The target is an acetyltransferase from Mitsuokella. Its binding site consists mostly of loops, bordered by strands and a helix.

Target sequence: MMQLAIYGAGSLGKNLYDVALRVNERDHRWTDIFFIDDIRQEHQFYQSQVHRLSEVQQMQEPVEAVVANGTPKDRKKMAEVLQQAGIALTNLIDPSAIIAPSAMFTGGGISILSYATVSSDAVVGENTLIQPYVHISHDVHVGANSVFSANVALGGKLQIGEECYFGLGAVIREELTIGARAIIGMGAVVLHDVDCDSIMVGNPARVLRKNETGEVFHR

Starting minibinder, 66 residues: MRLTNRELARRFRDEYGLAPEFEREIYRPLLEDYPDGEPMPEDDAAIVRNFLASLERNRDFIERYS

Computed backbone of the complex, before any changes:
């Protein structure tokens, strides 16, 4: 009798809830789908209940979770909170996503939203968020806790580090290395390797600044 | 038809808030460099043109998923 907790009662939370409903209609994985939020005071959000994390820890039925946050650093922190609370992360994959049989997922917490594609021999790291219409080409490797906003297109054989962010509609050429904690801004066209901690913007993309400690600094 | 770099700075300030929160954080320092719609250098103007075009191209995704 498994339950699904969506950690984060916001806009992404609503979207993950809808994905969970579609999955459950097909596979009957969960007896209940609800939200965890420790900041919000309301007990209802969207179409379900909001529970405090401590309340979930006291439930008798088993609970698995997904993280509803669009920021790599915050996703990592929230995943750690769930794990420390004894709540396992699970993968949530929209039925419309096209996943090659040879694709590999290295852990739980991976969310893949509608019409995304994960191609042959791709490897997707734990707790990575793949928003709608994202194309993960063949042999792409993505580290943990990364976020791909809607409509991002990745060329083949990319090596992408952990905790990377890709903004809406970014396009990345094949056979590049994207270092850990890189941030690729909305609509950027990346044609060259990206060093760790870089913030890349524009078409063609250039370094705007370094992403120190996950903060955005004025230049 | 291309905006002048001053008109572009004004458009950027006016439309900046339409972007998802994380994108706003990425571009905020650039916005702060041109607080009163001052004309921006061509390198910055190219970035801002791409940002604004991307807002338009992704309007449906922003409205639906942000």
């Amino acid at each position: 009798m498994m339950q699904l907790a969506i950690y984060g009662a916001g806009s992404l939370g609503k979207n993950l809830y809808d994905v969970a409903l579609r999955v459950n209609e097909r596979d009957h994985r969960w007896t209940d789908i609800f939200f965890i939020d420790d900041i919000r005071q309301e007990h209802q959000f969207y179409q379900s209940q909001v529970h405090r994390l401590s309340e979930v820890q006291q439930m008798q039925e088993p609970v698995e979770a997904v993280v509803a946050n669009g920021t790599p650093k915050d996703r990592k922190k929230m995943a750690e909170v769930l794990q420390q609370a004894g709540i396992a992360l699970t993968n949530l994959i929209d039925p419309s996503a096209i996943i090659a049989p040879s694709a590999m997922f290295t852990g739980g917490g991976i969310s893949i939203l509608s019409y995304a594609t994960v191609s042959s021999d791709a490897v997707v790291g734990e707790n990575t968020l793949i928003q709608p219409y994202v194309h993960i080409s063949h042999d792409v490797h993505v580290g943990a806790n990364s976020v791909f906003s809607a409509n991002v297109a990745l060329g083949g054989k990319l090596q992408i580090g952990e905790e990377c962010y890709f903004g809406l509609g970014a396009v990345i050429r094949e056979e590049l290395t994207i270092g850990a904690r890189a941030i690729i801004g909305m609509g950027a066209v990346v044609l060259h390797d990206v060093d760790c901690d870089s913030i890349m913007v524009g078409n063609p993309a250039r370094v705007l600044r370094k992403n120190e400690t996950g903060e955005v600094f004025h230049r | 038809m291309r905006l002048t770099n001053r008109e572009l700075a004004r458009r950027f300030r006016d439309e900046y808030g339409l972007a998802p929160e994380f994108e706003r954080e990425i571009y905020r320092p650039l916005l702060e460099d041109y607080p009163d719609g001052e004309p921006m250098p061509e390198d910055d103007a190219a970035i801002v043109r791409n940002f604004l075009a991307s807002l338009e191209r992704n309007r449906d995704f922003i409205e639906r998923y942000s």

The binder's second and third helices lie across the target's Tyr165, Leu168, Ile183, Met186 and Val201. All structures and outcomes here are computed predictions, not measurements. Each variant is compared with the baseline, the best design so far.

## Variant 1

What do Ile47Val, Ser54Ala and Asn58His do?

Result: Predicted binding improves, and this becomes the baseline. In the third helix, His58 keeps the contact with target Leu168, reaches Gly169 and hydrogen-bonds to Asn151, plausibly contributing to the gain. Ala54 still meets target Met186, while Val47 retains Val201 but loses Arg206.

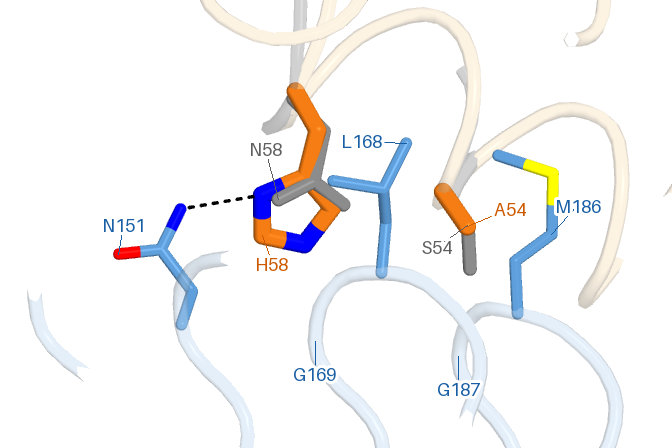
Asn58His and Ser54Ala near target Asn151, Leu168 and Met186, with old side chains gray, new ones orange and target residues blue. In every panel, a dashed line is a polar contact in that particular model; the text follows the consensus of the predictions, so the two can differ.

## Variant 2

How do Ile26Leu and Tyr65Leu fare?

Result: The pair ranks worse. Leu26, in the second helix, trades target Tyr165 for Ile199. Near the binder's end, Leu65 only grazes the surface where tyrosine lay against Asn15, Leu113 and Pro132.

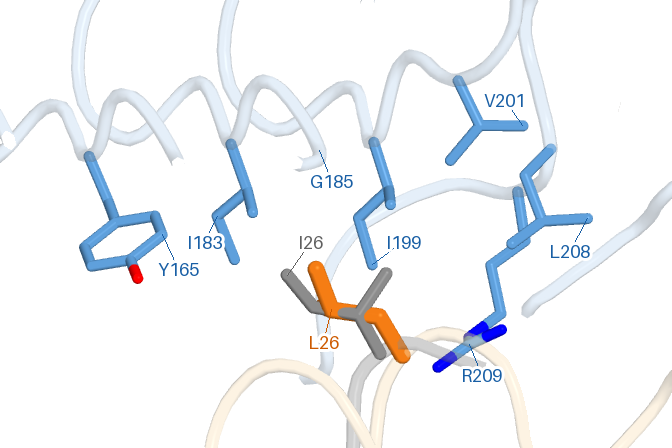
Ile26Leu beside target Tyr165, Ile183 and Ile199.

## Variant 3

What follows from Pro41Thr, Asp43Glu and His58Val?

Result: A large predicted loss. Glu43 forms a salt bridge with target Arg206, and loop position 41 makes no lasting contact. Short, nonpolar Val58 cannot hydrogen-bond to Asn151 and loses Leu168 and Gly169, a likely cost.

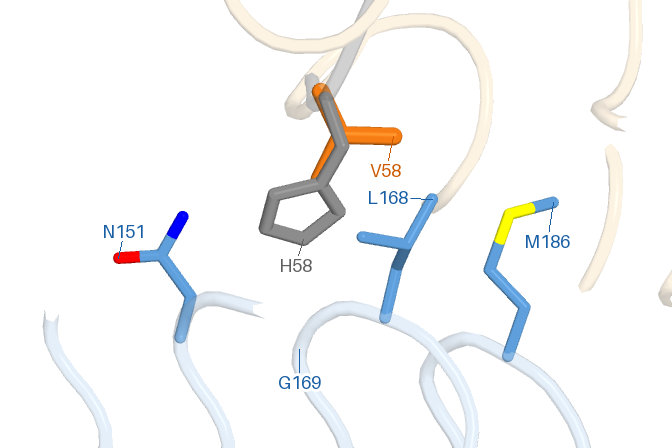
His58Val near target Asn151, Leu168 and Gly169.

## Variant 4

What about Glu23Leu, Val47Tyr and Tyr65Leu?

Result: The variant ranks far worse, with no reliable placement on the target. Leucine cannot make Glu23's hydrogen bonds to target Tyr165 and the Met186 backbone, and Tyr47 might crowd Val201, but the cause is unresolved.

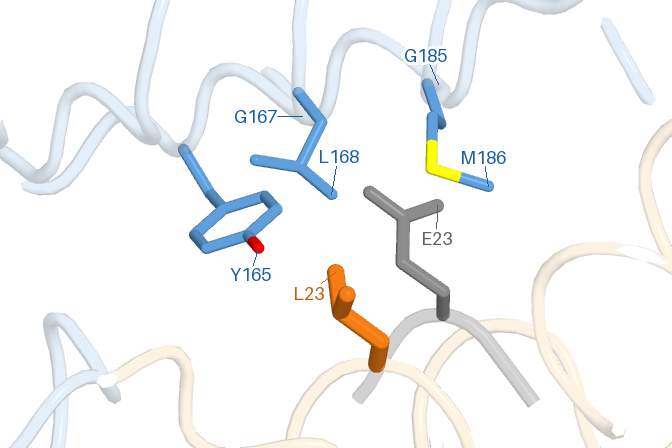
Glu23Leu by target Tyr165 and Met186.

## Variant 5

What happens with Asn50Pro and Ser66Tyr?

Result: Predicted binding is greatly reduced, and the pose is uncertain. Proline cannot reproduce Asn50's hydrogen bond to the target's Gly187 backbone and may distort the third helix. Terminal Ser66 had little contact to lose.

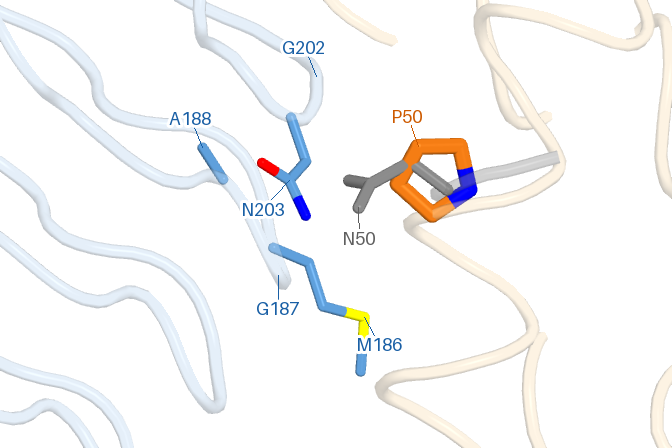
Asn50Pro facing target Gly187 and Gly202.

## Variant 6

How do Gly17Pro and Phe61Leu compare?

Result: Predicted affinity is higher, and both replacements carry forward. Leu61 keeps target Tyr133 and Asn151 while releasing Ala150. Pro17, in the first helix, makes no lasting target contact. Leucine may fit more comfortably, but the contacts leave the gain unexplained.

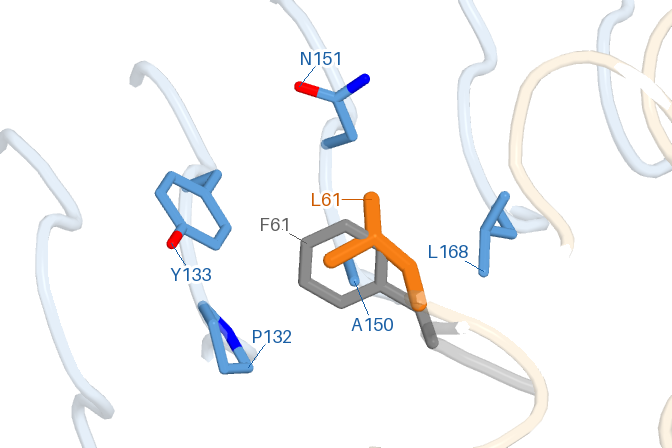
Phe61Leu beside target Tyr133, Ala150 and Asn151.

## Variant 7

What do Leu61Phe, Ile62Leu and Tyr65Leu bring?

Result: A predicted loss. Phe61 meets target Ala150 in place of Asn151, and Leu62 preserves the Leu168 contact. Leu65 gives up Pro132, whose ring offers good packing for an aromatic side chain.

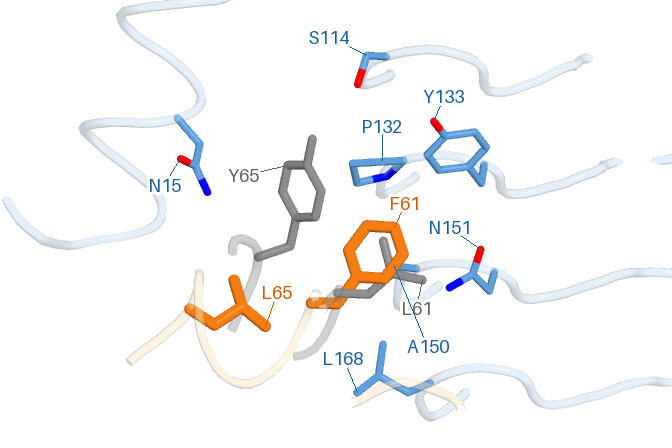
Leu61Phe and Tyr65Leu near target Pro132, Tyr133 and Asn151.

## Variant 8

How do Asn50Ser, Ala54Val and Tyr65Phe rank?

Result: They rank worse. Phe65 stays on target Pro132, adding a backbone hydrogen bond with Gln131, and Val54 stays on Met186. However, the shorter Ser50 loses the Gly187 hydrogen bond, and binder His58 packs less extensively, either of which could matter.

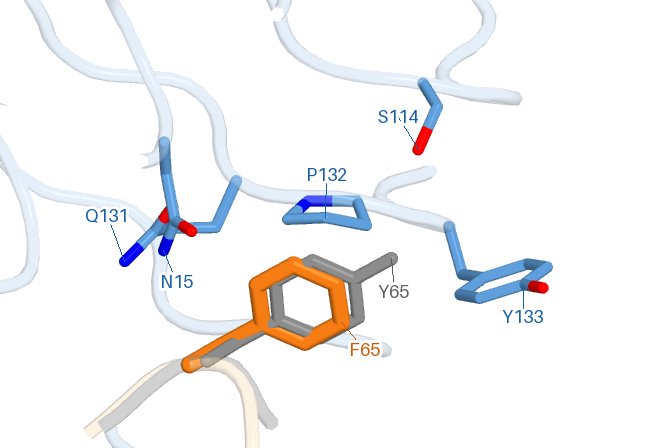
Tyr65Phe beside target Gln131 and Pro132.

## Variant 9

What is the effect of Thr4Ser and Phe22Leu?

Result: Predicted affinity is much lower. In the second helix, Leu22 keeps target Tyr165 and Ile183 but loses Thr71 and Phe217. That lost packing may contribute, though Ser4, in a loop without lasting target contact, could act indirectly.

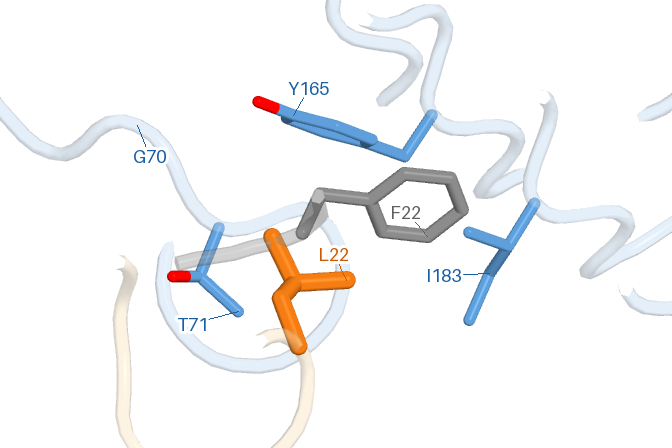
Phe22Leu near target Thr71, Tyr165 and Ile183, with the old binder laid onto the new pose.

## Variant 10

What comes of Val47Met, Leu61Phe and Tyr65Leu?

Result: Predicted binding is reduced. Met47 adds length but still just meets target Val201. Phe61 shifts from Tyr133 and Asn151 to Pro132 and Ala150, while Leu65 leaves Pro132. Binder Asp44 also loses its salt bridge with target Arg206.

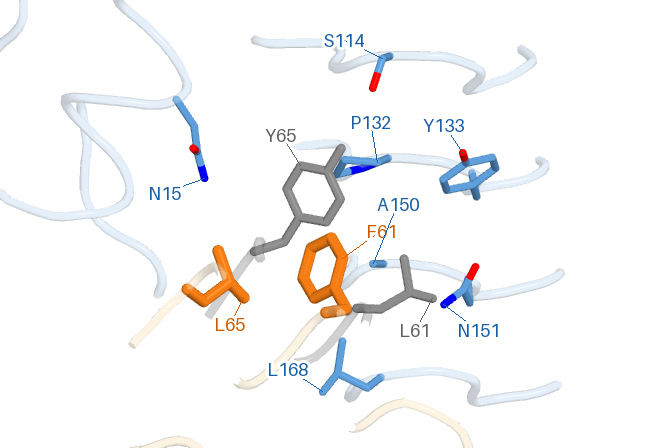
Leu61Phe and Tyr65Leu around target Pro132, Tyr133 and Ala150.

## Variant 11

How do Phe22Lys, Glu25Ile and Tyr65Arg perform?

Result: Predicted binding is about unchanged, so the baseline stays. Lys22 loses target Ile183 but packs against Tyr165 and Phe217 and hydrogen-bonds to Thr71. Neighboring Ile25 gains Val216 while losing a backbone hydrogen bond with Arg209. Arg65 leaves Pro132, so gains and losses may cancel.

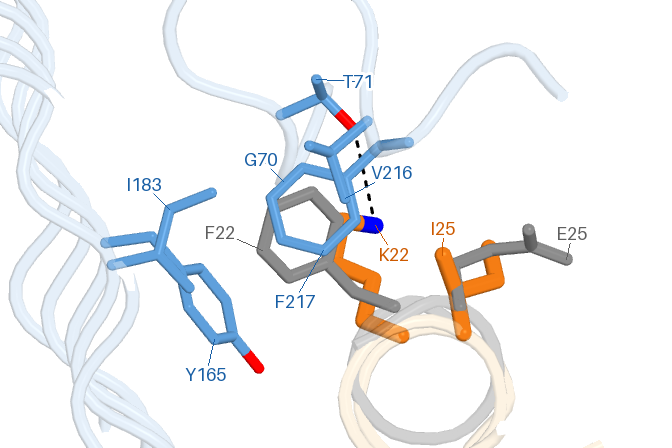
Phe22Lys and Glu25Ile near target Thr71, Val216 and Phe217.

## Variant 12

What do Tyr27Glu, Asn50Glu and Tyr65His produce?

Result: A large predicted loss, without a dependable pose. Second-helix Tyr27 had packed against target Gly185 and Val201 and hydrogen-bonded to the Met186 backbone. Charged glutamates there and at position 50 probably suit this uncharged patch poorly.

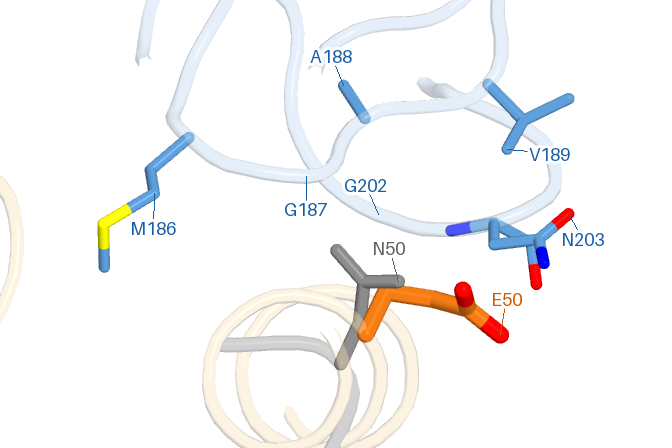
Asn50Glu near target Gly187 and Gly202, with the variant laid onto the earlier design's pose.

## Variant 13

What if Asn50Ser and Ala54Val accompany Leu61Phe?

Result: The combination ranks far worse. Ser50 keeps the hydrogen bond to target Gly187 but loses Gly202, so that bond alone seems insufficient. Bulkier Val54 reaches Leu168 as well as Met186, and Phe61 loses Asn151. Crowding along the third helix is one possible explanation.

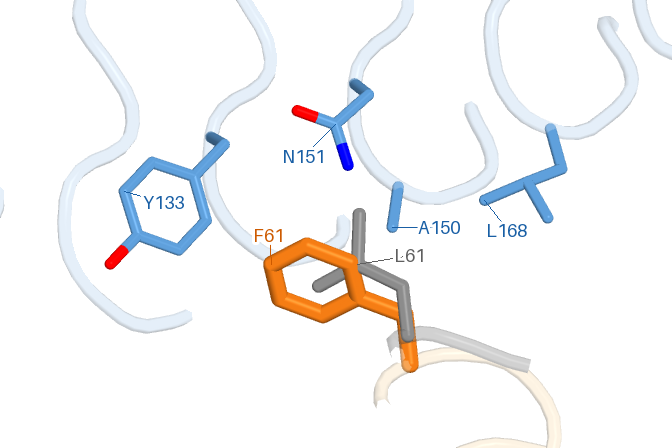
Leu61Phe by target Tyr133, Ala150 and Asn151.

## Variant 14

Where do Ile26Met, Tyr27Ser and Arg64Lys lead?

Result: Predicted affinity is far lower. Met26 exchanges target Tyr165 for Gly185 and Ile199, and position 64 still only brushes Asn15. Small Ser27 loses tyrosine's packing and its hydrogen bond to Met186, probably a substantial cost.

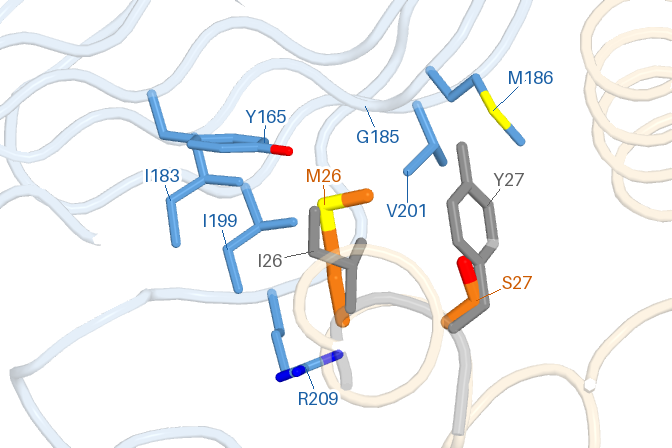
Ile26Met and Tyr27Ser beside target Tyr165, Met186 and Val201.

## Variant 15

What do Leu18Ala, Phe22Leu and Glu23Ser do together?

Result: A predicted gain, and all three are kept. Leu22 loses target Ile183 but, unlike in variant 9, retains Thr71 and Phe217. Ser23 gives up glutamate's hydrogen bonds, binder Pro20 now meets target Met186, and first-helix Ala18 makes no lasting target contact. Smaller side chains may let this region settle differently, though no replacement can be credited alone.

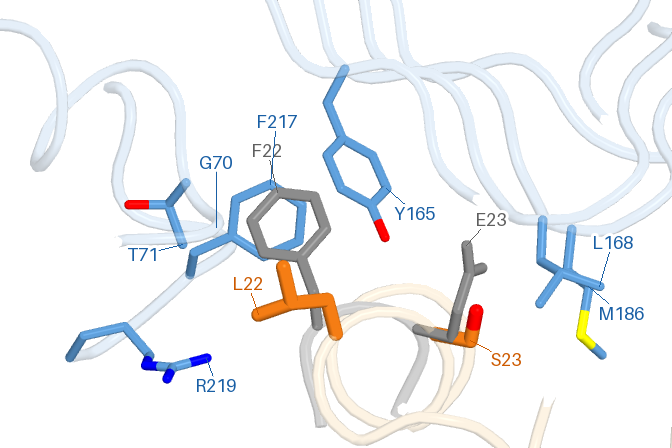
Phe22Leu and Glu23Ser near target Thr71, Tyr165, Met186 and Phe217.

## What the target favors

Variant 15 is the best design overall, combining its replacements with those of variants 1 and 6. It ranks far better than the start and has a confidently predicted interface.

Final sequence: MRLTNRELARRFRDEYPAAPELSREIYRPLLEDYPDGEPMPEDDAAVVRNFLAALERHRDLIERYS

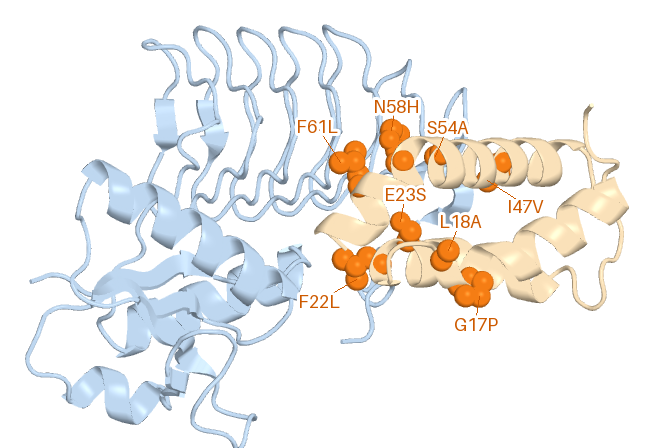
The final complex, with the target pale blue, the binder pale orange and side chains that differ from the start as orange spheres.

The predictions favor nonpolar cover for target Met186, supplied by binder Pro20, Phe51, Ala54 and Leu55, with Val47 on target Val201 and Ile62 on Leu168. They also favor side chains that both pack and hydrogen-bond: binder Tyr27 at the Met186 backbone, Asn50 at the Gly187 backbone and His58 at Asn151. Binder Ile26 against target Tyr165 and Ile183, and Leu61 against Tyr133 and Asn151, complete the main packing.

Other positions depend on context. Binder position 22 can hold phenylalanine, leucine or lysine, apparently provided it reaches target Thr71 and Phe217. Glu23's hydrogen bonds are dispensable, and Tyr65 on target Pro132 looks preferable to leucine but is not essential.

Because replacements always come in groups, the cautions are inferences. The predictions argue against shrinking or charging Tyr27, putting proline, glutamate or serine at 50, enlarging positions 47, 54 or 61, and replacing His58 with valine.